# A nanobody against an Ignisphaera RNA-binding protein

The surface this nanobody covers is mostly helical, with loop residues at its edges. It belongs to an RNA-binding protein from Ignisphaera, possibly a single domain of it, and presents aromatic and aliphatic side chains alongside a few polar ones. All structures and binding effects here are predicted by computer, not measured.

Target: MTCKDPEVYVGKKFFMRYVLAVLYKFYIEKCNRVKLRALGKNISKAVKTATSLEYLAQELIVSNIDIGTVAFVSEGHIRYVSSIDIEISNKNFIP

Starting nanobody: QVQLVESGGGVVQPGRSLRLSCAASGSISSMFKIGWYRQAPGKQRELVASIIIALNVSNYADSVKGRFTISRDNSKNTMYLQMNSLKPEDTAVYYCYAILFVISPSGDDGFVRYWGQGTQVTVSS

Backbone model:
């Protein structure tokens, strides 16, 4: 069954929480691809999460990385932060 | 640190069953993933079955699905591999293995793999 929302947003929590969230989506929700998304200081944690996943499961690979800039309004000011999207794929299901 | 001790290997006829055990001791609270690999002569080591402990999710190689079952007895810190309908191609050394989550003194936590010594399974035709 294809999972409905294959995204994990990396925030302030300990990186293992995000490792487990991604593993849950692959093995319980049966996702074929999961996107890790992070902003600013959380980008390093997203990379650590991704590399940990490749170590933990031989079938999981980083298949794409997109970097960019996101703007939001916070307390009446425009804030610009760096962004990363890391795609994790199960190599057994890559066409 | 973790120590893994396999047992239950042997010689069996095709179509028979065998049960492997792996007893874990040491820093067992740190175990994240446990399972079995096998290696036949002249071949690469391959995953047979594993459990992601926090999720209680089992995974199997396609070649053993429906024939092998991995399980745990948490009260004994022991993992089992029940191998049914054995075939000559299942002949290999079977290794118990664990991945531990280890807290680094520098705060850069990570994962470490440990292997058992292996146990021989021979399915004679």
């Amino acid at each position: 069954m294809t999972c409905k929302d294959p995204e994990v947003y990396v925030g302030k929590k300990f990186f293992m929480r995000y490792v487990l969230a991604v593993l849950y989506k692959f093995y319980i929700e049966k996702c074929n691809r999961v996107k890790l998304r992070a902003l600013g200081k959380n980008i390093s944690k997203a990379v650590k999460t991704a590399t940990s996943l490749e170590y933990l499961a031989q079938e999981l690979i980083v298949s794409n990385i997109d970097i960019g800039t996101v703007a939001f309004v916070s307390e009446g000011h425009i804030r610009y932060v760096s962004s990363i999207d890391i795609e994790i794929s199960n190599k057994n299901f890559i066409p | 640190q973790v120590q893994l001790v396999e047992s239950g290997g042997g010689v069996v006829q095709p179509g028979r069953s065998l049960r492997l055990s792996c007893a874990a001791s040491g820093s067992i609270s740190s175990m994240f993933k446990i399972g079995w690999y096998r290696q036949a002569p002249g071949k690469q080591r391959e995953l047979v079955a594993s459990i992601i402990i926090a999720l209680n999710v089992s995974n199997y190689a396609d070649s053993v699905k429906g024939r092998f079952t991995i399980s745990r007895d948490n009260s004994k810190n022991t993992m089992y591999l029940q191998m049914n309908s054995l075939k000559p191609e299942d002949t290999a050394v079977y290794y118990c293995y664990a991945i531990l989550f280890v807290i680094s003194p520098s705060g850069d936590d990570g994962f470490v793999r440990y292997w058992g010594q292996g146990t021989q399974v021979t399915v004679s035709s």

Numbering runs sequentially along each chain, without an antibody scheme. The binder's CDR1 and CDR2 cover the target's Met16, Leu20, Leu23, Tyr24, Tyr27 and Ile28, with CDR1 also reaching Leu56. CDR3 lies across Phe14, Phe15, Met16, Lys48, Ser52, Tyr55 and Leu56.

Each trial mutates the best binder so far, called the parent sequence, and is compared with it. A variant is carried forward only if it improves on that parent.

## Trial 1: K33R and V112G

The thing to know about K33R with V112G is that the pair is predicted to weaken the interaction. Arg33 keeps the lysine's hydrogen bond to the backbone of the target's Leu56 and adds a salt bridge to Glu59. The binder's Asn59 also gains packing on the target's Tyr27. Gly112, like the valine, only grazes the target's Tyr55. These contacts do not explain the loss, though glycine may loosen CDR3.

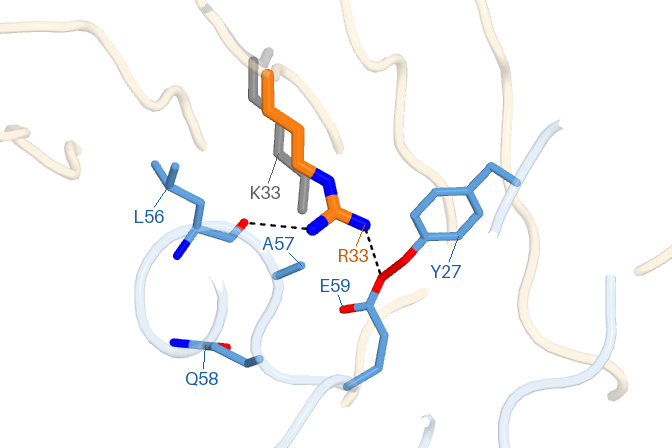
K33R near the target's Leu56, Gln58 and Glu59, with the old side chain gray, the new one orange and target residues blue. The close-ups each come from a single predicted structure, whose polar contacts are dashed; only those that persist from model to model count as bonds in the text.

## Trial 2: I99P

For I99P, the predicted call is sharply reduced binding. In CDR3, Ile99 packs against the target's Tyr55 and Leu56, whereas the proline variant yields no reliable model of the complex. Proline has less reach and no backbone NH, so it may disturb both the packing and the base of the loop.

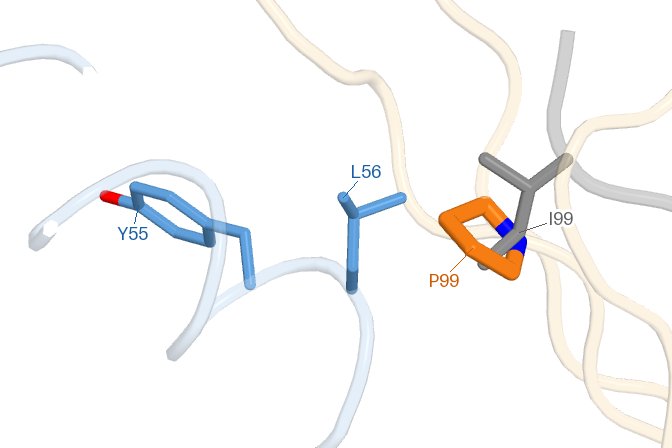
I99P beside the target's Tyr55 and Leu56.

## Trial 3: L55V

Under L55V, the interface is expected to become weaker. The binder's Leu55, in CDR2, rests on the target's Leu23 and Tyr24, which valine merely brushes. Nearby, the binder's Val57 loses its packing on the target's Ile28. Valine is still hydrophobic but one carbon shorter, and apparently cannot reach far enough.

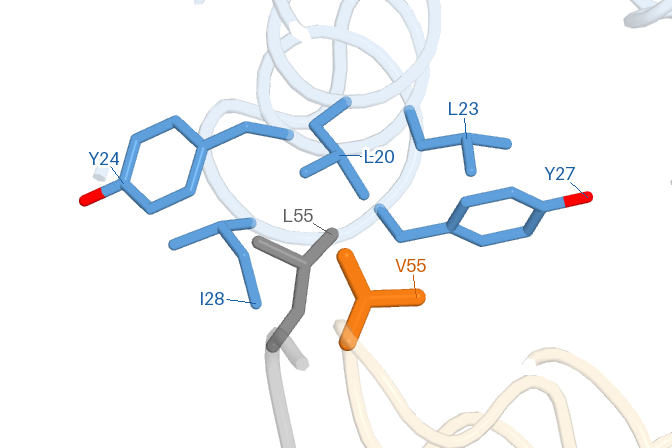
L55V with the target's Leu23, Tyr24, Tyr27 and Ile28.

## Trial 4: F111Y

The F111Y variant is predicted to bind far less tightly than the parent sequence. Phe111 in CDR3 nestles among the target's Phe15, Met16, Ser52, Tyr55 and Leu56. With tyrosine, no dependable binding arrangement emerges. The only addition is a hydroxyl, which suggests that this largely nonpolar pocket lacks room or a hydrogen-bond partner for it.

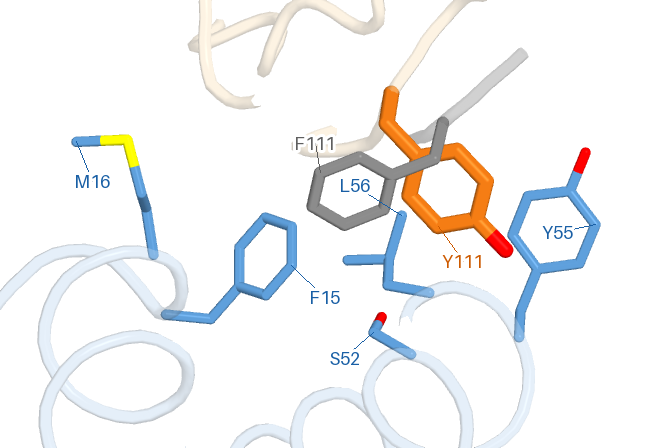
F111Y among the target's Phe15, Met16, Ser52, Tyr55 and Leu56.

## Trial 5: F111I

The main point about F111I is that it weakens the modelled interaction. Isoleucine occupies the same pocket but misses the target's Met16. The binder's Phe101 and Ile103 gain some packing, while its Phe32 loses the target's Met16, its Ile52 loses Leu23, and its framework Tyr37 loses a hydrogen bond to Gln58. A smaller, branched side chain seems to fill the pocket less well and shift the surrounding fit.

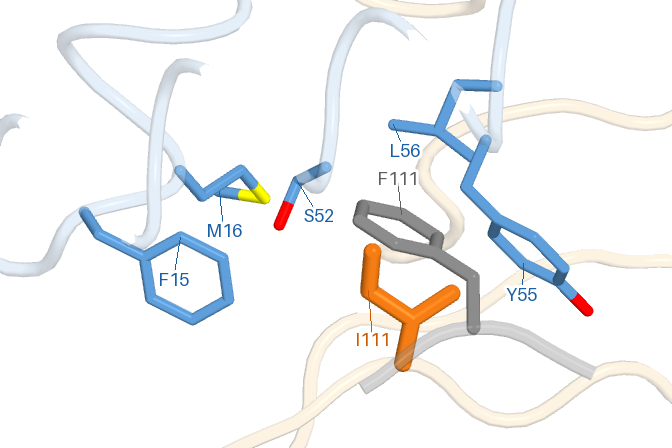
F111I with the target's Phe15, Met16, Tyr55 and Leu56.

## Trial 6: V57I and F101L

Taking V57I and F101L together, the prediction is reduced binding. Ile57 in CDR2 packs on the target's Tyr27 and Ile28, as valine does. Leu101 in CDR3 keeps the phenylalanine's partners, the target's Phe14, Phe15 and Met16. Unchanged partners leave the decline unexplained, and neither mutation can be singled out.

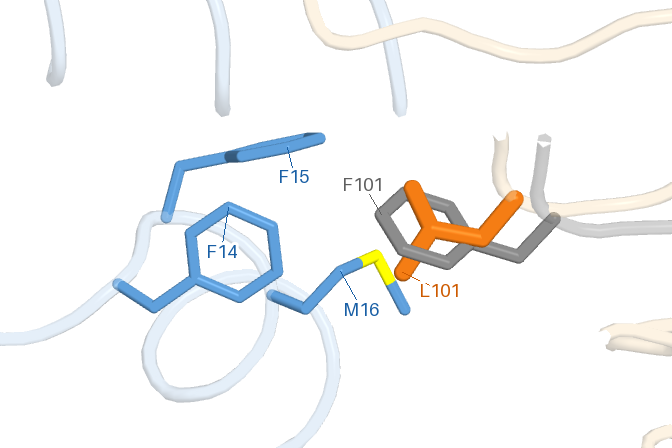
F101L against the target's Phe14, Phe15 and Met16.

## Trial 7: F111L and R113F

With F111L and R113F, the computed interface becomes weaker. In the parent, Phe111 fills its pocket and Arg113 hydrogen-bonds with the target's Tyr55. The variant's placement on the target is too uncertain to describe contacts. A smaller pocket residue or the loss of a polar side chain at 113 could each contribute.

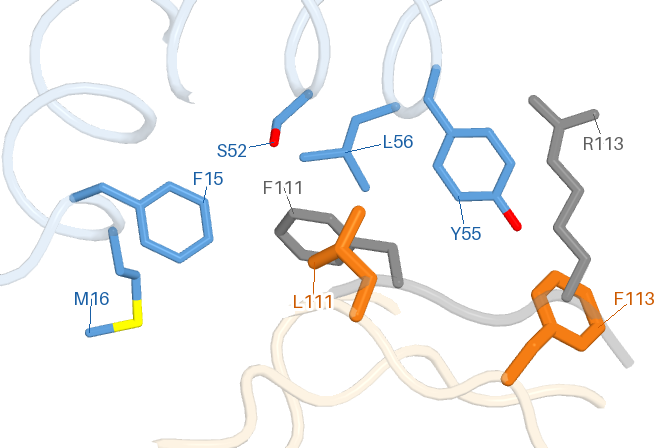
F111L and R113F near the target's Phe15, Met16, Tyr55 and Leu56.

## Trial 8: R113T

The R113T variant should, by prediction, bind more tightly than the parent sequence. Threonine keeps the hydrogen bond from the binder's backbone to the target's Tyr55, and its side chain bonds to that tyrosine too, where arginine's bonded to the tyrosine's backbone. The binder's Asp109 also gains a salt bridge to the target's Lys48. A compact hydroxyl may hold this spot with less loss of freedom than a long, flexible arginine. R113T joins the parent sequence.

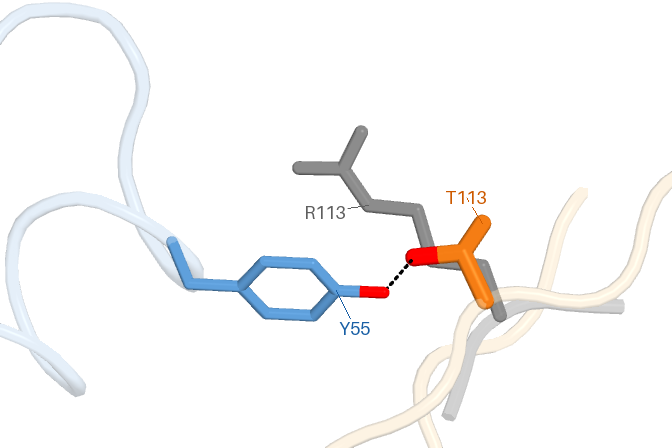
R113T beside the target's Tyr55.

## Trial 9: L55V and V112W

What matters about L55V with V112W is that the pair greatly weakens the predicted interaction. In this parent, the binder's Leu55 packs on the target's Leu20, Leu23 and Tyr24, and valine again makes only glancing contact. The binder's Ala54 and Val57 lose the target's Leu20 and Ile28, respectively, and the Asp109 salt bridge disappears. Trp112, for all its bulk, hardly meets the target's Tyr55. The CDR2 losses echo L55V alone, but tryptophan's share is unclear.

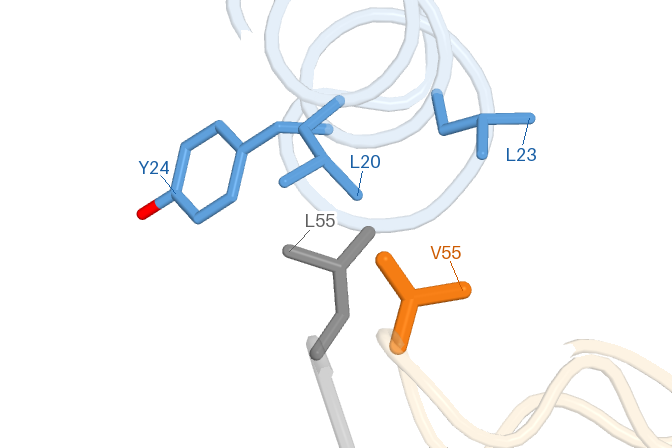
L55V with the target's Leu20, Leu23 and Tyr24.

## Trial 10: I99H

The predicted call on I99H is a large drop in binding. Isoleucine's packing on the target's Tyr55 and Leu56 gives way to a complex that cannot be modelled with confidence. Histidine is flat and polar, chemically very different from proline, so the two results together suggest a need for isoleucine's shape and nonpolar reach.

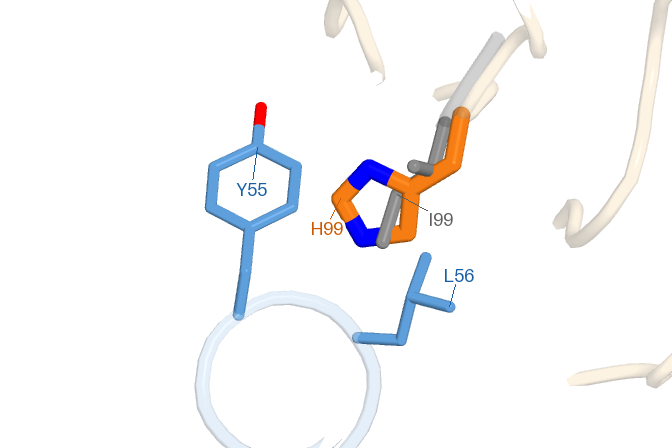
I99H beside the target's Tyr55 and Leu56.

## Trial 11: T113W

Under T113W, the interface is predicted to weaken. Tryptophan packs on the target's Tyr55 but gives up threonine's hydrogen bonding, and the binder's Asp109 loses its salt bridge to the target's Lys48. Aromatic contact seems a poor trade for the polar bonds here.

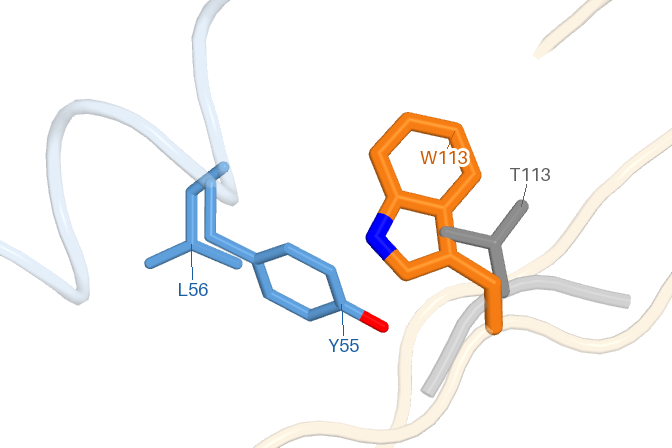
T113W near the target's Tyr55 and Leu56.

## Trial 12: F101L and D109F

The variant with F101L and D109F is expected to bind more tightly than the parent sequence. Leu101 retains contact with the target's Phe14, Phe15 and Met16. Phe109 gives up aspartate's salt bridge to the target's Lys48, keeps the backbone hydrogen bond to it, and packs on Phe14 and Phe15. Covering those rings plausibly outweighs an exposed charge pair, although neither mutation is tested alone. Both join R113T in the parent sequence.

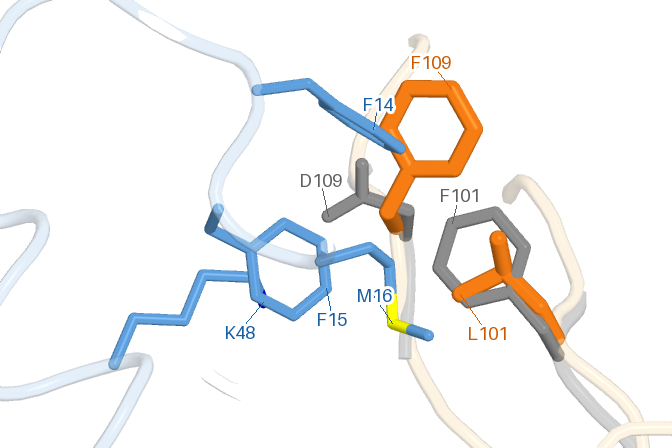
F101L and D109F with the target's Phe14, Phe15, Met16 and Lys48.

## Trial 13: F109E and T113N

The thing to note about F109E with T113N is a weaker predicted interaction. Glu109 restores a salt bridge to the target's Lys48 while keeping the backbone bond and touching Phe14 and Phe15. Asn113 still hydrogen-bonds to the target's Tyr55, but the bond from the binder's backbone is gone. That loss could be responsible, as could placing a charge beside nonpolar rings.

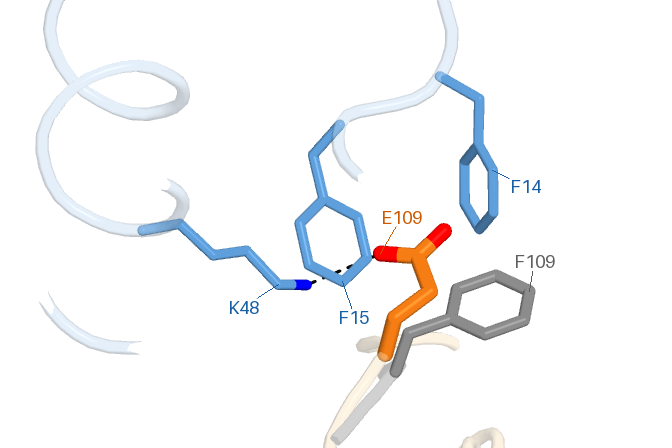
F109E with the target's Phe14, Phe15 and Lys48.

## Trial 14: T113I

For T113I, the computed verdict is much poorer binding. Isoleucine loses the hydrogen bonding to the target's Tyr55 and scarcely contacts it, while the binder's Phe111 loses its packing on the target's Ser52. Both threonine and isoleucine branch close to the backbone, so threonine's advantage probably lies in its hydroxyl and smaller size.

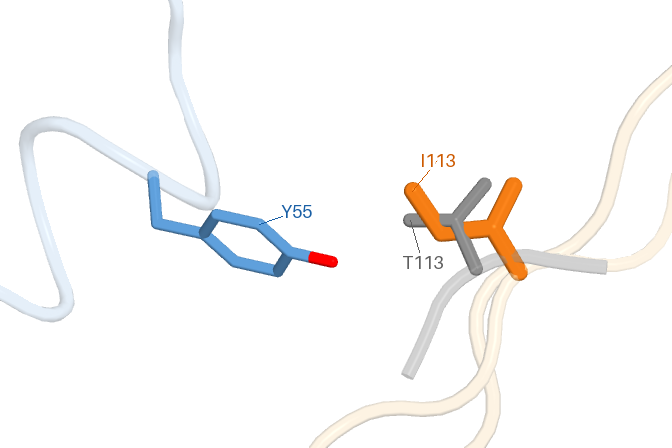
T113I beside the target's Tyr55.

## Trial 15: F32V and L101W

With F32V and L101W, the modelled interface grows weaker. Phe32 in CDR1 spans the target's Met16, Leu20, Leu23 and Leu56, but valine keeps only Met16 and Leu56. Trp101 just skims the target's Phe14, giving up leucine's packing there and on Phe15 and Met16, perhaps because it is too large to settle in. Both positions lose contact, so the cost cannot be assigned to either.

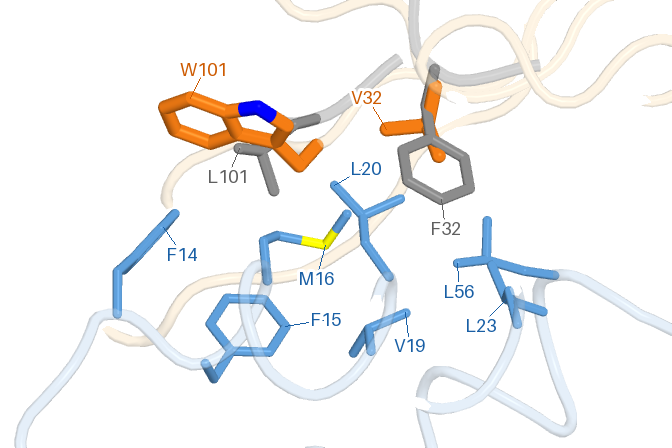
F32V and L101W with the target's Phe14, Phe15, Met16, Leu20, Leu23 and Leu56.

## Trial 16: M31L and T113R

The variant carrying M31L and T113R is predicted to bind less tightly than the parent sequence. Position 31 in CDR1 makes no consistent target contact as either methionine or leucine. Arg113 returns to its original hydrogen bonding with the target's Tyr55. The result agrees with the earlier preference for threonine, though an indirect effect of M31L remains possible.

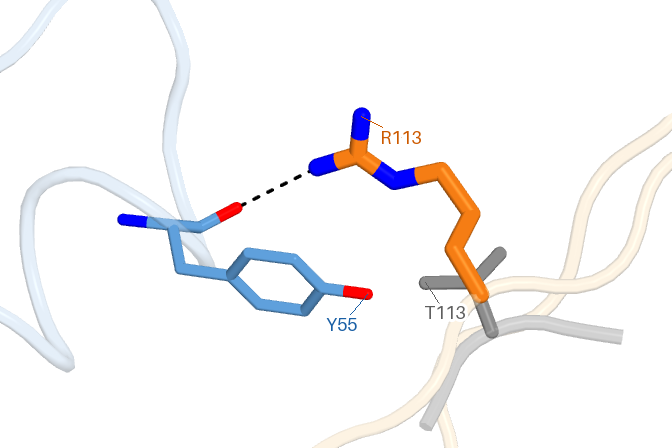
T113R beside the target's Tyr55.

## Trial 17: K33N and F111L

The key fact about K33N with F111L is that it weakens the computed interaction. Asn33 preserves the hydrogen bond to the backbone of the target's Leu56. Leu111 stays in the pocket but misses the target's Phe15, as does the binder's Phe109, and the binder's Val57 loses the target's Ile28. Incomplete filling of the pocket is a likely cause, consistent with F111I, but K33N may contribute.

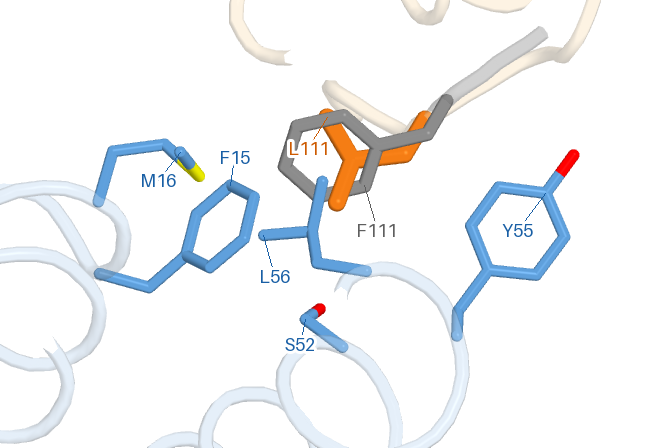
F111L among the target's Phe15, Met16, Ser52, Tyr55 and Leu56.

## Trial 18: K33S and F111H

For K33S and F111H together, the predicted call is severely reduced binding. Lys33's bond to the target's Leu56 and Phe111's packing cannot be followed in the variant, which has no trustworthy bound structure. Serine may be too short to reach, and histidine, like tyrosine, offers a polar group to a mostly nonpolar pocket.

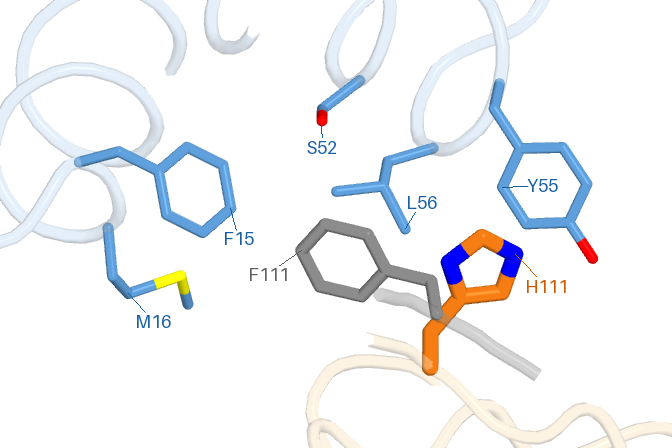
F111H with the target's Phe15, Met16, Tyr55 and Leu56.

## Trial 19: F32V and N59V

Under F32V and N59V, the interface is predicted to become stronger. Val32 only lightly touches the target's Met16 and Leu56, much less contact than phenylalanine makes. In CDR2, the binder's Asn59 merely grazes the target's Tyr27 and Glu59, whereas Val59 packs on Tyr27. This extra hydrophobic contact is a plausible source of the gain, but neither mutation is isolated. Both are carried forward.

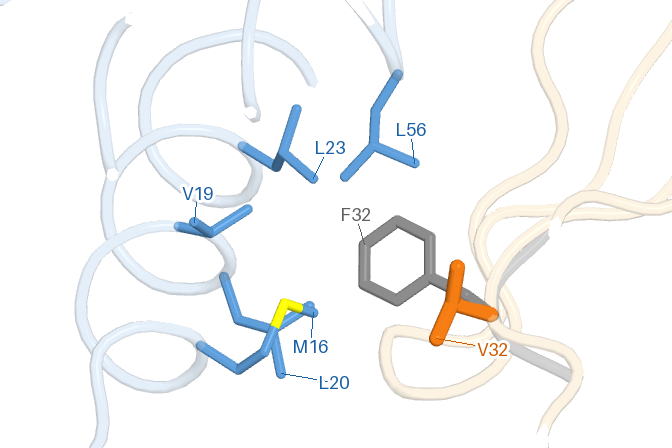
F32V near the target's Met16, Leu20, Leu23 and Leu56.

## What this target wants from a binder

The best design carries F32V, N59V, F101L, D109F and R113T. It is predicted to bind far better than the starting nanobody, with a confidently modelled interface.

Final nanobody: QVQLVESGGGVVQPGRSLRLSCAASGSISSMVKIGWYRQAPGKQRELVASIIIALNVSVYADSVKGRFTISRDNSKNTMYLQMNSLKPEDTAVYYCYAILLVISPSGDFGFVTYWGQGTQVTVSS

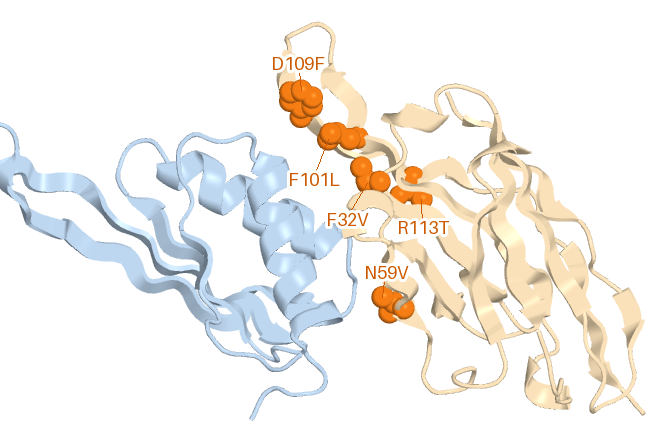
The final complex, with the target pale blue, the binder pale orange and side chains that differ from the start as orange spheres.

The predictions favor a hydrophobic core built on CDR3. Keep the binder's Phe111 in the pocket formed by the target's Phe15, Met16, Ser52, Tyr55 and Leu56, and its Ile99 against Tyr55 and Leu56. The binder's Leu101 and Phe109, favored as a pair, cover the target's Phe14 and Phe15.

In CDR2, the predictions favor leucine's reach at position 55, against the target's Leu23 and Tyr24. The binder's Ile52, Ala54, Val57 and Val59 extend this nonpolar cover over the target's Leu20, Tyr27 and Ile28. CDR1 can do without a large ring at 32, at least alongside Val59.

At the edge, the favored residue at 113 is threonine, small and able to hydrogen-bond to the target's Tyr55. The binder's Lys33 and Tyr37 keep their bonds to the target's Leu56 backbone and Gln58, respectively.

The predictions argue against polar or smaller side chains at 111, proline or histidine at 99, valine at 55, and bulky or purely nonpolar residues at 113. An added salt bridge is no guarantee of improvement, since well-fitted hydrophobic packing appears to count for more on this surface.